Mutating a nanobody against holo-ACP synthase

Target, holo-ACP synthase from an unclassified Spiroplasma (possibly one domain of the protein): MNITNSKKMAVGVDIVENKRVKLRDRFIKRILSNNELNIFLMLLTKKRKIEFLAGRWACKEAIYKVVSKNFEFANIDIGYDENGTPIVQTKGLEAISVSISHEKKYTIAIAIL

Starting binder, a nanobody of 122 residues: EVQLQASGGGFVQPGGSLRLSCAASGATNSDETFGWFRQAPGKEREFVSAIDSGDDEAHYYADSVKGRFTISRDNSKNTVYLQMNSLRAEDTATYYCAWARDYSSTNPILYWGQGTQVTVSS

Here is the predicted structure of the unmutated complex.
Amino acid sequence: MNITNSKKMAVGVDIVENKRVKLRDRFIKRILSNNELNIFLMLLTKKRKIEFLAGRWACKEAIYKVVSKNFEFANIDIGYDENGTPIVQTKGLEAISVSISHEKKYTIAIAIL
Amino acid sequence: EVQLQASGGGFVQPGGSLRLSCAASGATNSDETFGWFRQAPGKEREFVSAIDSGDDEAHYYADSVKGRFTISRDNSKNTVYLQMNSLRAEDTATYYCAWARDYSSTNPILYWGQGTQVTVSS
Repeated sequence: MNITNSKKMAVGVDIVENKRVKLRDRFIKRILSNNELNIFLMLLTKKRKIEFLAGRWACKEAIYKVVSKNFEFANIDIGYDENGTPIVQTKGLEAISVSISHEKKYTIAIAIL
Repeated sequence: EVQLQASGGGFVQPGGSLRLSCAASGATNSDETFGWFRQAPGKEREFVSAIDSGDDEAHYYADSVKGRFTISRDNSKNTVYLQMNSLRAEDTATYYCAWARDYSSTNPILYWGQGTQVTVSS
């Protein structure tokens, strides 16, 4: 890695236990953007719904740690590029890099700005 | 790339029926979900129905259409269908087919087809 500027980057990380994820409408709508809700509704199994919601929850918690301002999680829109890499599509936050990883019981996300 | 072509919209009287089709072209596989959404003028797009590409073809319906609409697919034609019966004025909307590739929750990518207009007029 060639680093020509030593300025510190803001980093946030969050971990979510999958069993804490509740598939209740009010909780889902607090976490998911409209675009993300459309994806969520296409997921036909409880396991896939929980994993998706856990990923978005963890990711938005991680983003919160790097931006230092209040926002509604439902207003953050996380999509994918052509390679399936998650990207922040929310206007004004596109510079944040994110990654999400799943295990059987836990979901972790990182945000870097 | 998967490309989606929706068709079968039209004008129909309340109580009537229409059948929508959405043909997919490009590479598809057994872990994909196809679905229908609709959007009336001035309203947000809403989920209608989805069907798994697996052998059991699991289905899901929005409460507003249960018992009236039936989703199905023909794997030999890479085509998903929406049979709409007992149509009501509130079913008037542009109907969109959607495809979600869902190998894990970290990679669900949603693609949209072109819309087809359904108008239920008194």

The site took in a helical stretch of the target bearing N38, I39, L41 and M42, the loop residues L43 and L44, and the helical residues R48, E51, F52 and R56. It extended to Y80 through G84 and to the strand residues I100 and H102. The starting nanobody laid framework residues and parts of CDR1 and CDR2 against the stretch from N38 to L44, while CDR3 ran from there toward Y80 and H102. Both chains are numbered sequentially, without an antibody numbering scheme.

Every structure and every effect on binding described here was computed, and none was measured. Each step mutated the parent, meaning the best design up to that point, and was compared with it. Mutations always refer to the binder.

Step 1. T33->W made the nanobody far less likely to bind, by the model. In the parent, this CDR1 threonine rested against the target's M42 and L44. With tryptophan there, the complex could not be modelled with confidence. A bulky indole may simply not have fitted where a small side chain already reached the target. The mutation was dropped.

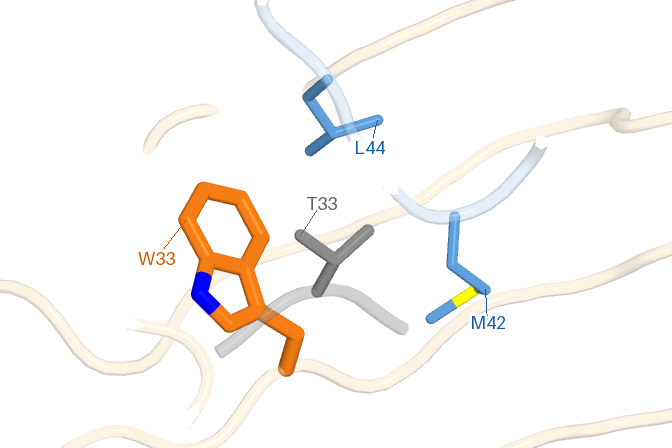
T33->W beside the target's M42 and L44, with the old side chain in gray, the new one in orange and target residues in blue. Each close-up shows one of several predicted models, with close polar atoms joined by dashes; the text goes by what most predictions agree on, which may be fewer bonds.

Step 2. G54->S + D102->R left the modelled likelihood of binding about the same. Position 54, in CDR2, had no lasting contact as either residue. In CDR3, D102 had formed a salt bridge with the target's R48, whereas the arginine lay against R48 despite their like charges. Binder Y103 picked up the target's N83, and P108 lost the target's F52. The salt bridge thus seemed replaceable, but the parent was kept.

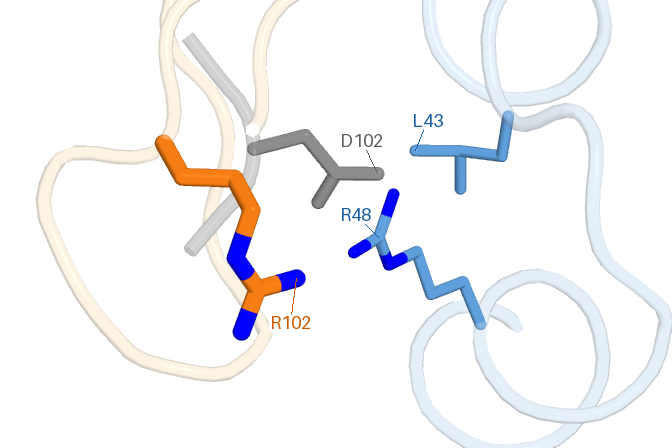
D102->R with the target's L43 and R48.

Step 3. With D102->P, the model judged binding less likely. The salt bridge to the target's R48 disappeared with nothing in its place, and binder L110 and W112 both lost touch with the target's N38. Since arginine had been tolerated, the missing negative charge was probably not the whole explanation. Proline also restricts the backbone and may have shifted CDR3. It was not retained.

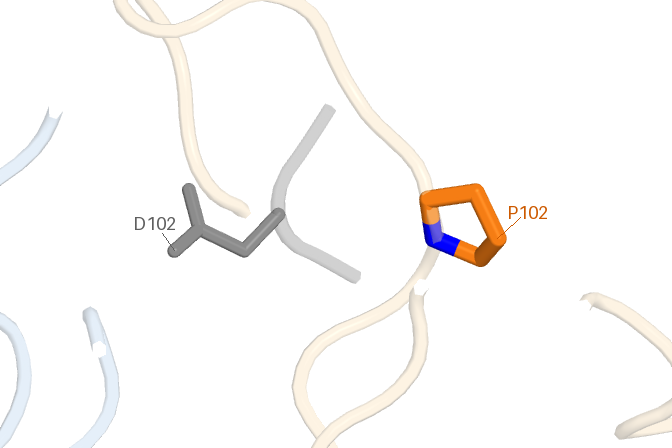
D102->P, with the old binder laid onto the new pose and no target residue near enough to be drawn.

Step 4. T106->G made no real difference to the predicted chance of binding. The CDR3 threonine had touched the target's I100 and H102 and hydrogen-bonded through its backbone to Y80. Glycine only grazed the target's E51, F52 and H102. Evidently the threonine's contacts were worth less than they looked, or added flexibility made up for them. The parent stayed.

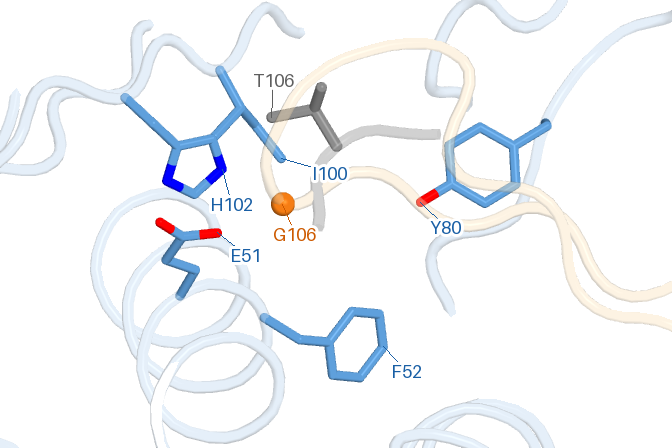
T106->G among the target's E51, F52, Y80, I100 and H102.

Step 5. D102->S + L110->A was far less likely to bind, by the model, and gave no reliable complex. The pair removed both the salt bridge to the target's R48 and a CDR3 leucine that had covered the target's N38, I39 and M42. Shortening that leucine plausibly left a hole in the hydrophobic contact, although the two effects could not be separated. Both mutations were discarded.

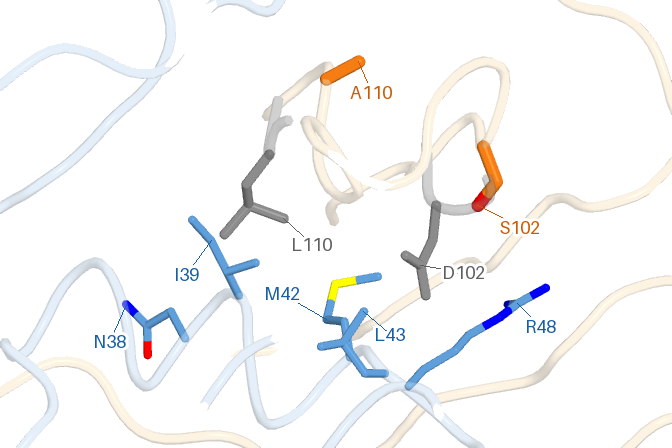
L110->A + D102->S with the target's N38, I39, M42, L43 and R48.

Step 6. After G35->R, predicted binding became far less likely. This CDR1 glycine had sat just within reach of the target's M42, and the arginine variant had no dependable pose. A long, charged side chain was probably hard to accommodate at a largely nonpolar contact, where it would have to shed water without an obvious partner. Glycine was kept.

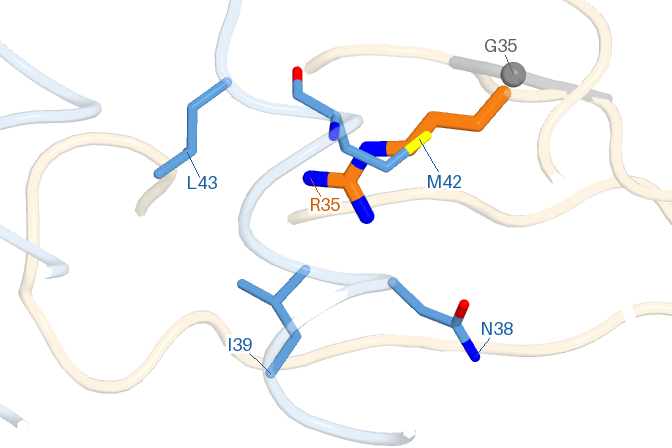
G35->R, with the variant laid onto the earlier design's pose, near the target's N38, I39, M42 and L43.

Step 7. A100->L produced a design that was more likely to bind, by the model. The CDR3 alanine had reached only the target's M42, while leucine spanned M42 and L43. Further along the loop, the backbone of binder S105 gained a hydrogen bond to the target's R48. Leucine appeared to fill hydrophobic space that a methyl group had left open. This design became the parent.

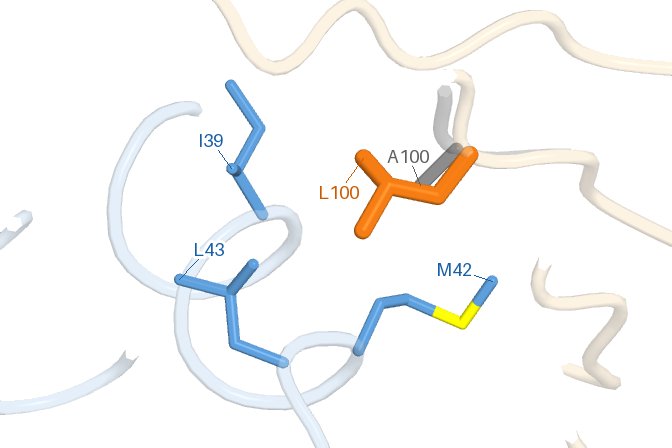
A100->L against the target's I39, M42 and L43.

Step 8. The model rated S105->A + L110->Y far less likely to bind and could not place it with confidence. In the parent, S105 had bonded to the target's R48 through its backbone, which alanine could in principle also do. L110 had fitted against the target's N38, I39 and M42, where a tyrosine ring may have been too large. Neither mutation was tested alone, and neither was kept.

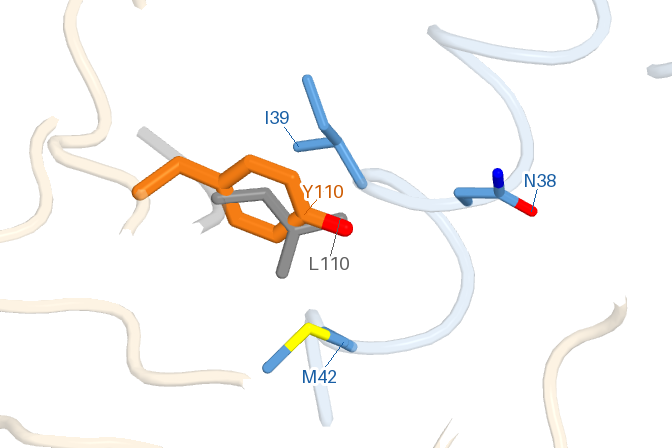
L110->Y facing the target's N38, I39 and M42.

Step 9. L100->Y lowered the modelled likelihood of binding. Tyrosine preserved the contacts with the target's M42 and L43 and even added a hydrogen bond to R48, while the backbone of binder S105 lost its own bond to that arginine. The rigid ring may have suited the space less well than leucine, and the new polar contact did not compensate. Leucine remained.

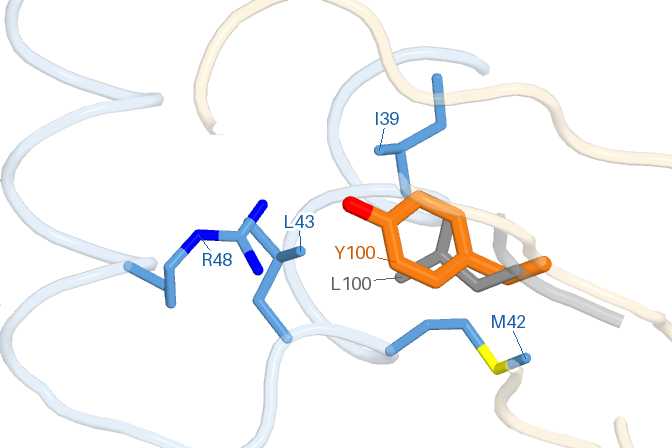
L100->Y with the target's I39, M42, L43 and R48.

Step 10. For L100->V + L110->F, binding was far less likely, by the model. The two leucines had together covered the target's N38, I39, M42 and L43, and no trustworthy pose emerged without them. Both replacements were hydrophobic, which suggested that shape mattered as well: valine is shorter and branches next to the backbone, and phenylalanine is broad and flat. The pair was rejected, with the share of each unknown.

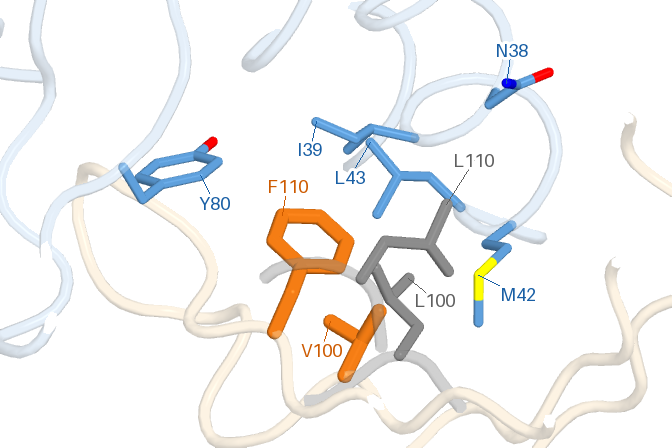
L110->F + L100->V with the target's N38, I39, M42, L43 and Y80.

Step 11. D102->R + P108->Y raised the predicted likelihood of binding. In CDR3, P108 had touched the target's I39 and F52, and tyrosine reached L43 as well. R102 again traded the salt bridge for contact alongside the target's R48. Binder L100 moved from the target's L43 to I39, A98 met M42 and Y103 met G84, while S105 lost its backbone bond to R48. Fuller coverage by the aromatic ring was a plausible cause, given the neutral result of step 2, but the tyrosine was never tested alone. Both mutations passed into the new parent.

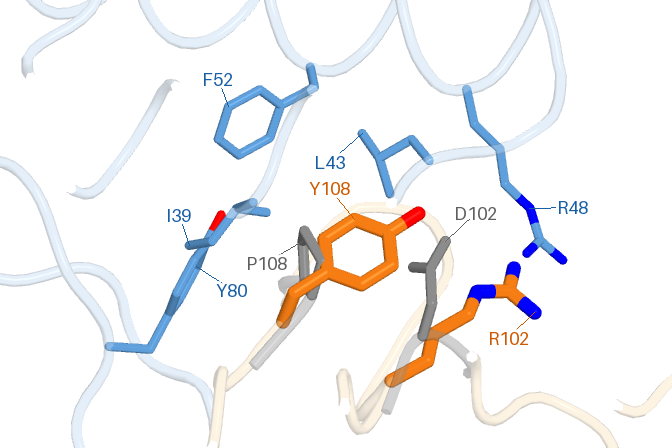
P108->Y + D102->R with the target's I39, L43, R48, F52 and Y80.

Step 12. L100->P left the design far less likely to bind, by the model. Leucine had bridged the target's I39 and M42, and proline kept only M42. Besides its shorter reach, proline lacks a backbone NH and may have distorted the base of CDR3. The parent was unchanged.

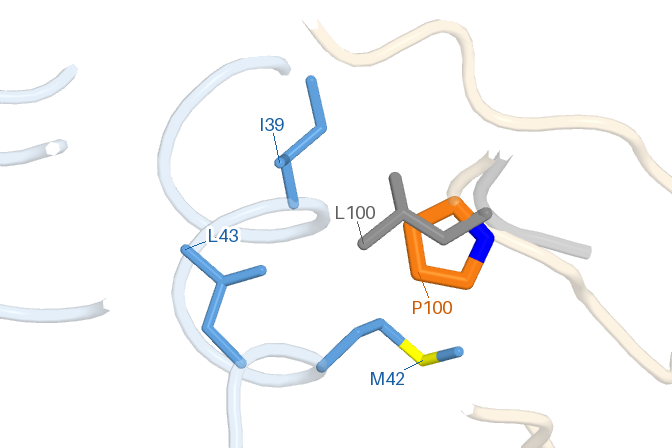
L100->P near the target's I39, M42 and L43.

Step 13. F34->T was about as likely to bind as the parent, by the model. Both residues made only glancing contact with the target's M42. This CDR1 position usually points into the nanobody's own core, which would explain why the interface hardly registered the change. It was not carried forward.

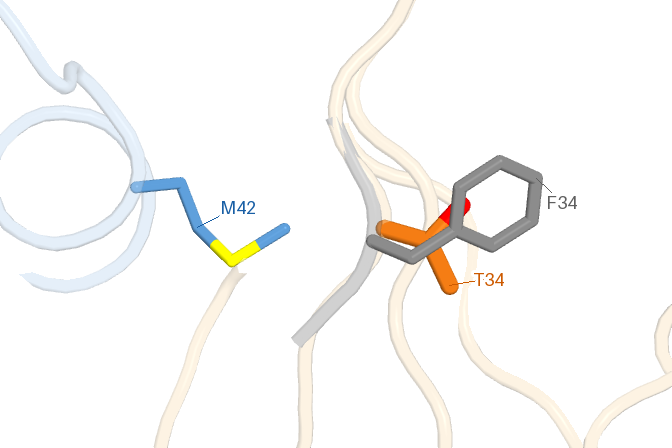
F34->T and the target's M42.

Step 14. With T33->Y + L100->Y, the modelled chance of binding fell sharply. Y33 kept the target's L44 and hydrogen-bonded to R48 but gave up M42, and Y100 swapped the target's I39 for L43. New contacts appeared, including a salt bridge from binder R102 to the target's E51 and a hydrogen bond from binder E44 to the target's N34. However, binder T106 lost the target's E51 and Y80, and Y103 lost G84. Aromatic residues had already fared poorly at each position alone, so crowding may have displaced the loops. Both were dropped.

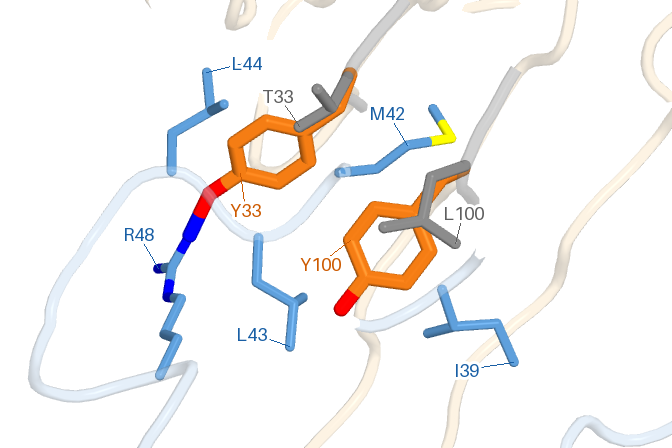
L100->Y + T33->Y with the target's I39, M42, L43, L44 and R48.

Step 15. T106->S + I109->K was more likely to bind, by the model. Serine kept the threonine's contact and hydrogen bond with the target's H102, but it lay against F52 instead of E51, and its backbone bonded to R56 instead of Y80. Binder S105 also reached H102. I109, in CDR3, had only skimmed the target's Y80, D81 and E82, whereas lysine leaned on Y80, a contact that binder N107 lost. The smaller serine may have let the loop settle, and lysine may have suited the acidic neighborhood, though it formed no salt bridge. The two were carried forward together.

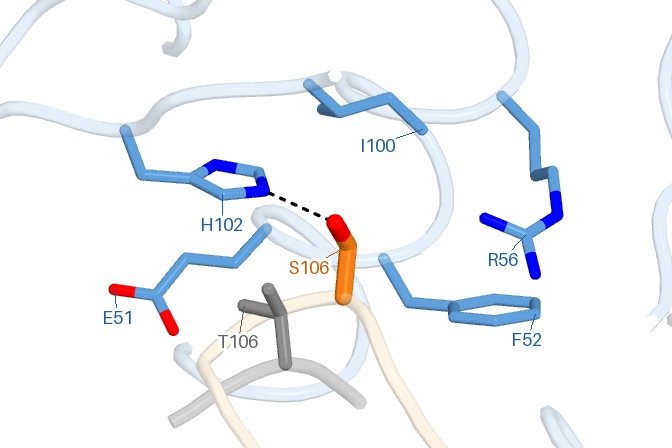
T106->S among the target's E51, F52, R56, I100 and H102.

Step 16. N107->A made predicted binding more likely. The CDR3 asparagine had lain against the target's G84 and P86, while alanine took over the contact with Y80 from binder K109. Binder R101 now formed a salt bridge with the target's E82, and Y103 touched E82 and hydrogen-bonded to the backbone of D81. Trimming one side chain seemed to let its neighbors engage this acidic turn. The variant became the parent.

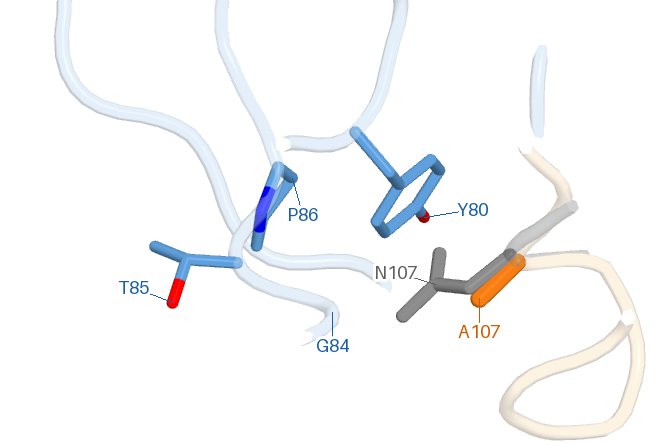
N107->A with the target's Y80, G84, T85 and P86.

Step 17. The model found L100->F + S106->T far less likely to bind. Phenylalanine added the target's L43 to I39 and M42, threonine added E51 and a backbone bond to Y80, and binder D52 formed a salt bridge with the target's R48. Yet R101 lost its salt bridge to the target's E82, Y103 its bond to D81, and R102 its contact with R48. The larger side chains may have gained local contact at the expense of the rest of CDR3. Neither was kept.

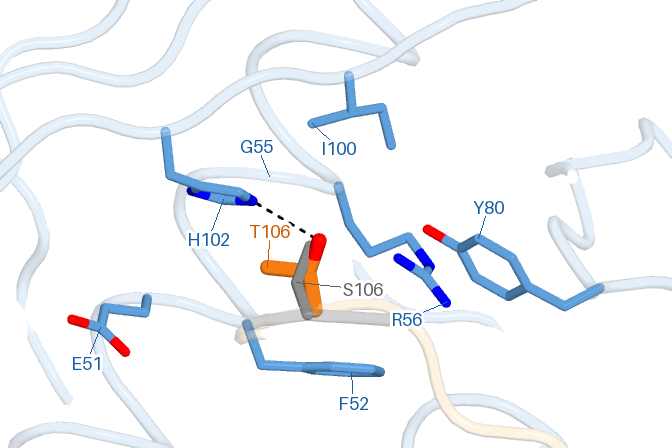
S106->T with the target's E51, F52, G55, R56, Y80, I100 and H102.

Step 18. S105->D + S106->T was far less likely to bind than the parent, by the model. S105 had rested on the target's H102, but aspartate merely brushed E51, a residue of like charge. Threonine touched the target's E51 and H102 without the serine's hydrogen bonds or its contact with F52. Binder F47 and A98 lost the target's M42, and the salt bridge from R101 to E82 broke. Charge repulsion may have contributed, although the threonine was common to this setback and the previous one. The parent stood.

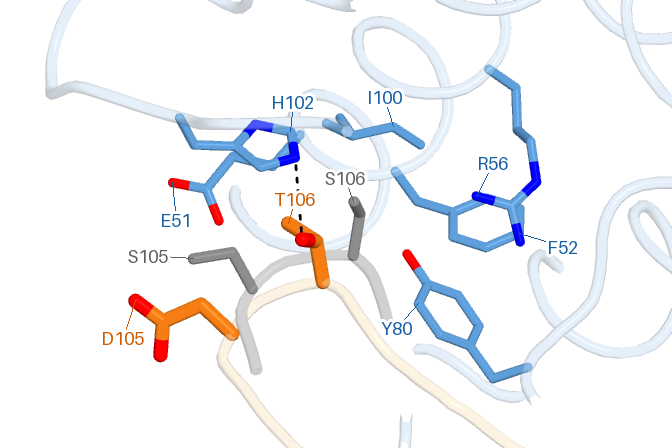
S106->T + S105->D with the target's E51, F52, R56, Y80, I100 and H102.

Step 19. G35->Y + L100->M reduced the likelihood of binding, by the model. Methionine touched the target's I39 and M42 as leucine had. Unlike glycine, Y35 lay against the target's M42 and L44 and hydrogen-bonded to the backbone of M42. Binder D52, Y60 and W112 gained the target's R48, L44 and M42, respectively, but framework F37 lost N38, and F47 lost L41 and M42. The tyrosine may have wedged the framework away, though the methionine's part was not isolated. The pair was discarded.

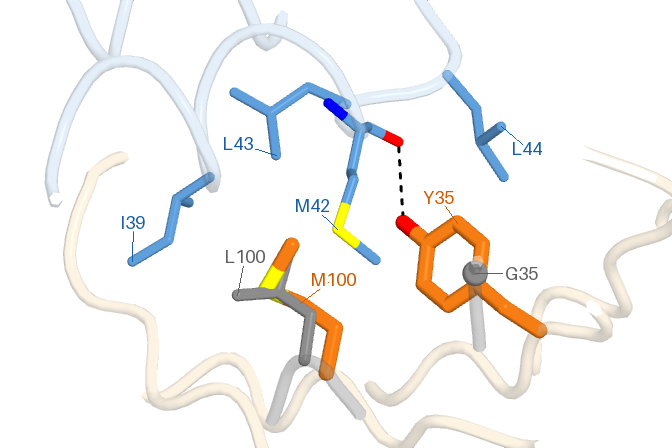
L100->M + G35->Y with the target's I39, M42, L43 and L44.

The best design overall was that of step 16, carrying A100->L + D102->R + T106->S + N107->A + P108->Y + I109->K, all in CDR3. By the model, it was far more likely to bind than the starting nanobody, and its interface was predicted with confidence.

Final sequence: EVQLQASGGGFVQPGGSLRLSCAASGATNSDETFGWFRQAPGKEREFVSAIDSGDDEAHYYADSVKGRFTISRDNSKNTVYLQMNSLRAEDTATYYCAWLRRYSSSAYKLYWGQGTQVTVSS

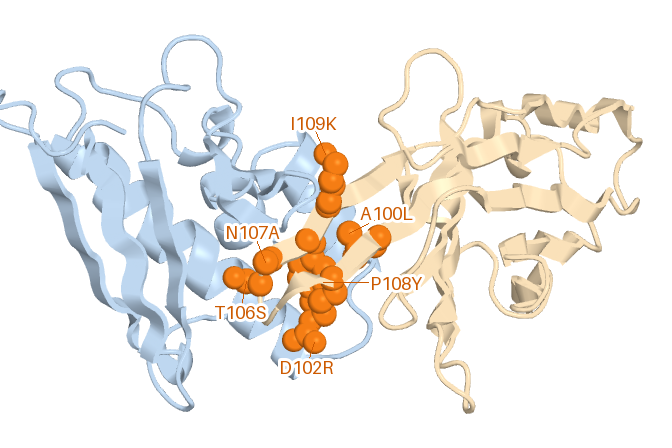
The whole final complex, with the target in pale blue, the binder in pale orange and side chains that differ from the start as orange spheres.

The predictions favored, first, a close hydrophobic fit around the target's I39, M42, L43 and F52. Binder L100, Y108 and L110 supplied it, with framework F37, F47 and W112 covering the stretch from N38 to M42. Leucine was the best residue tried at 100, and every variant that replaced L110 did far worse, though always with a second mutation. Nearby, the small T33 and G35 were preferred to bulky replacements.

Toward the target's R56, Y80 and H102, the predictions favored small residues, with serine at binder positions 105 and 106 and alanine at 107. The target's D81 and E82 were met by basic and hydrogen-bonding side chains at R101, Y103, K109 and Y111. A salt bridge to the target's R48 was not required, since arginine served at binder position 102. The changes to avoid were proline at 100 or 102, aromatic rings at 33 or 100, arginine at 35 and, less certainly, tyrosine at 35, aspartate at 105 or a return to threonine at 106. Extra contacts at a mutated position were a poor guide when they came at the cost of contacts elsewhere.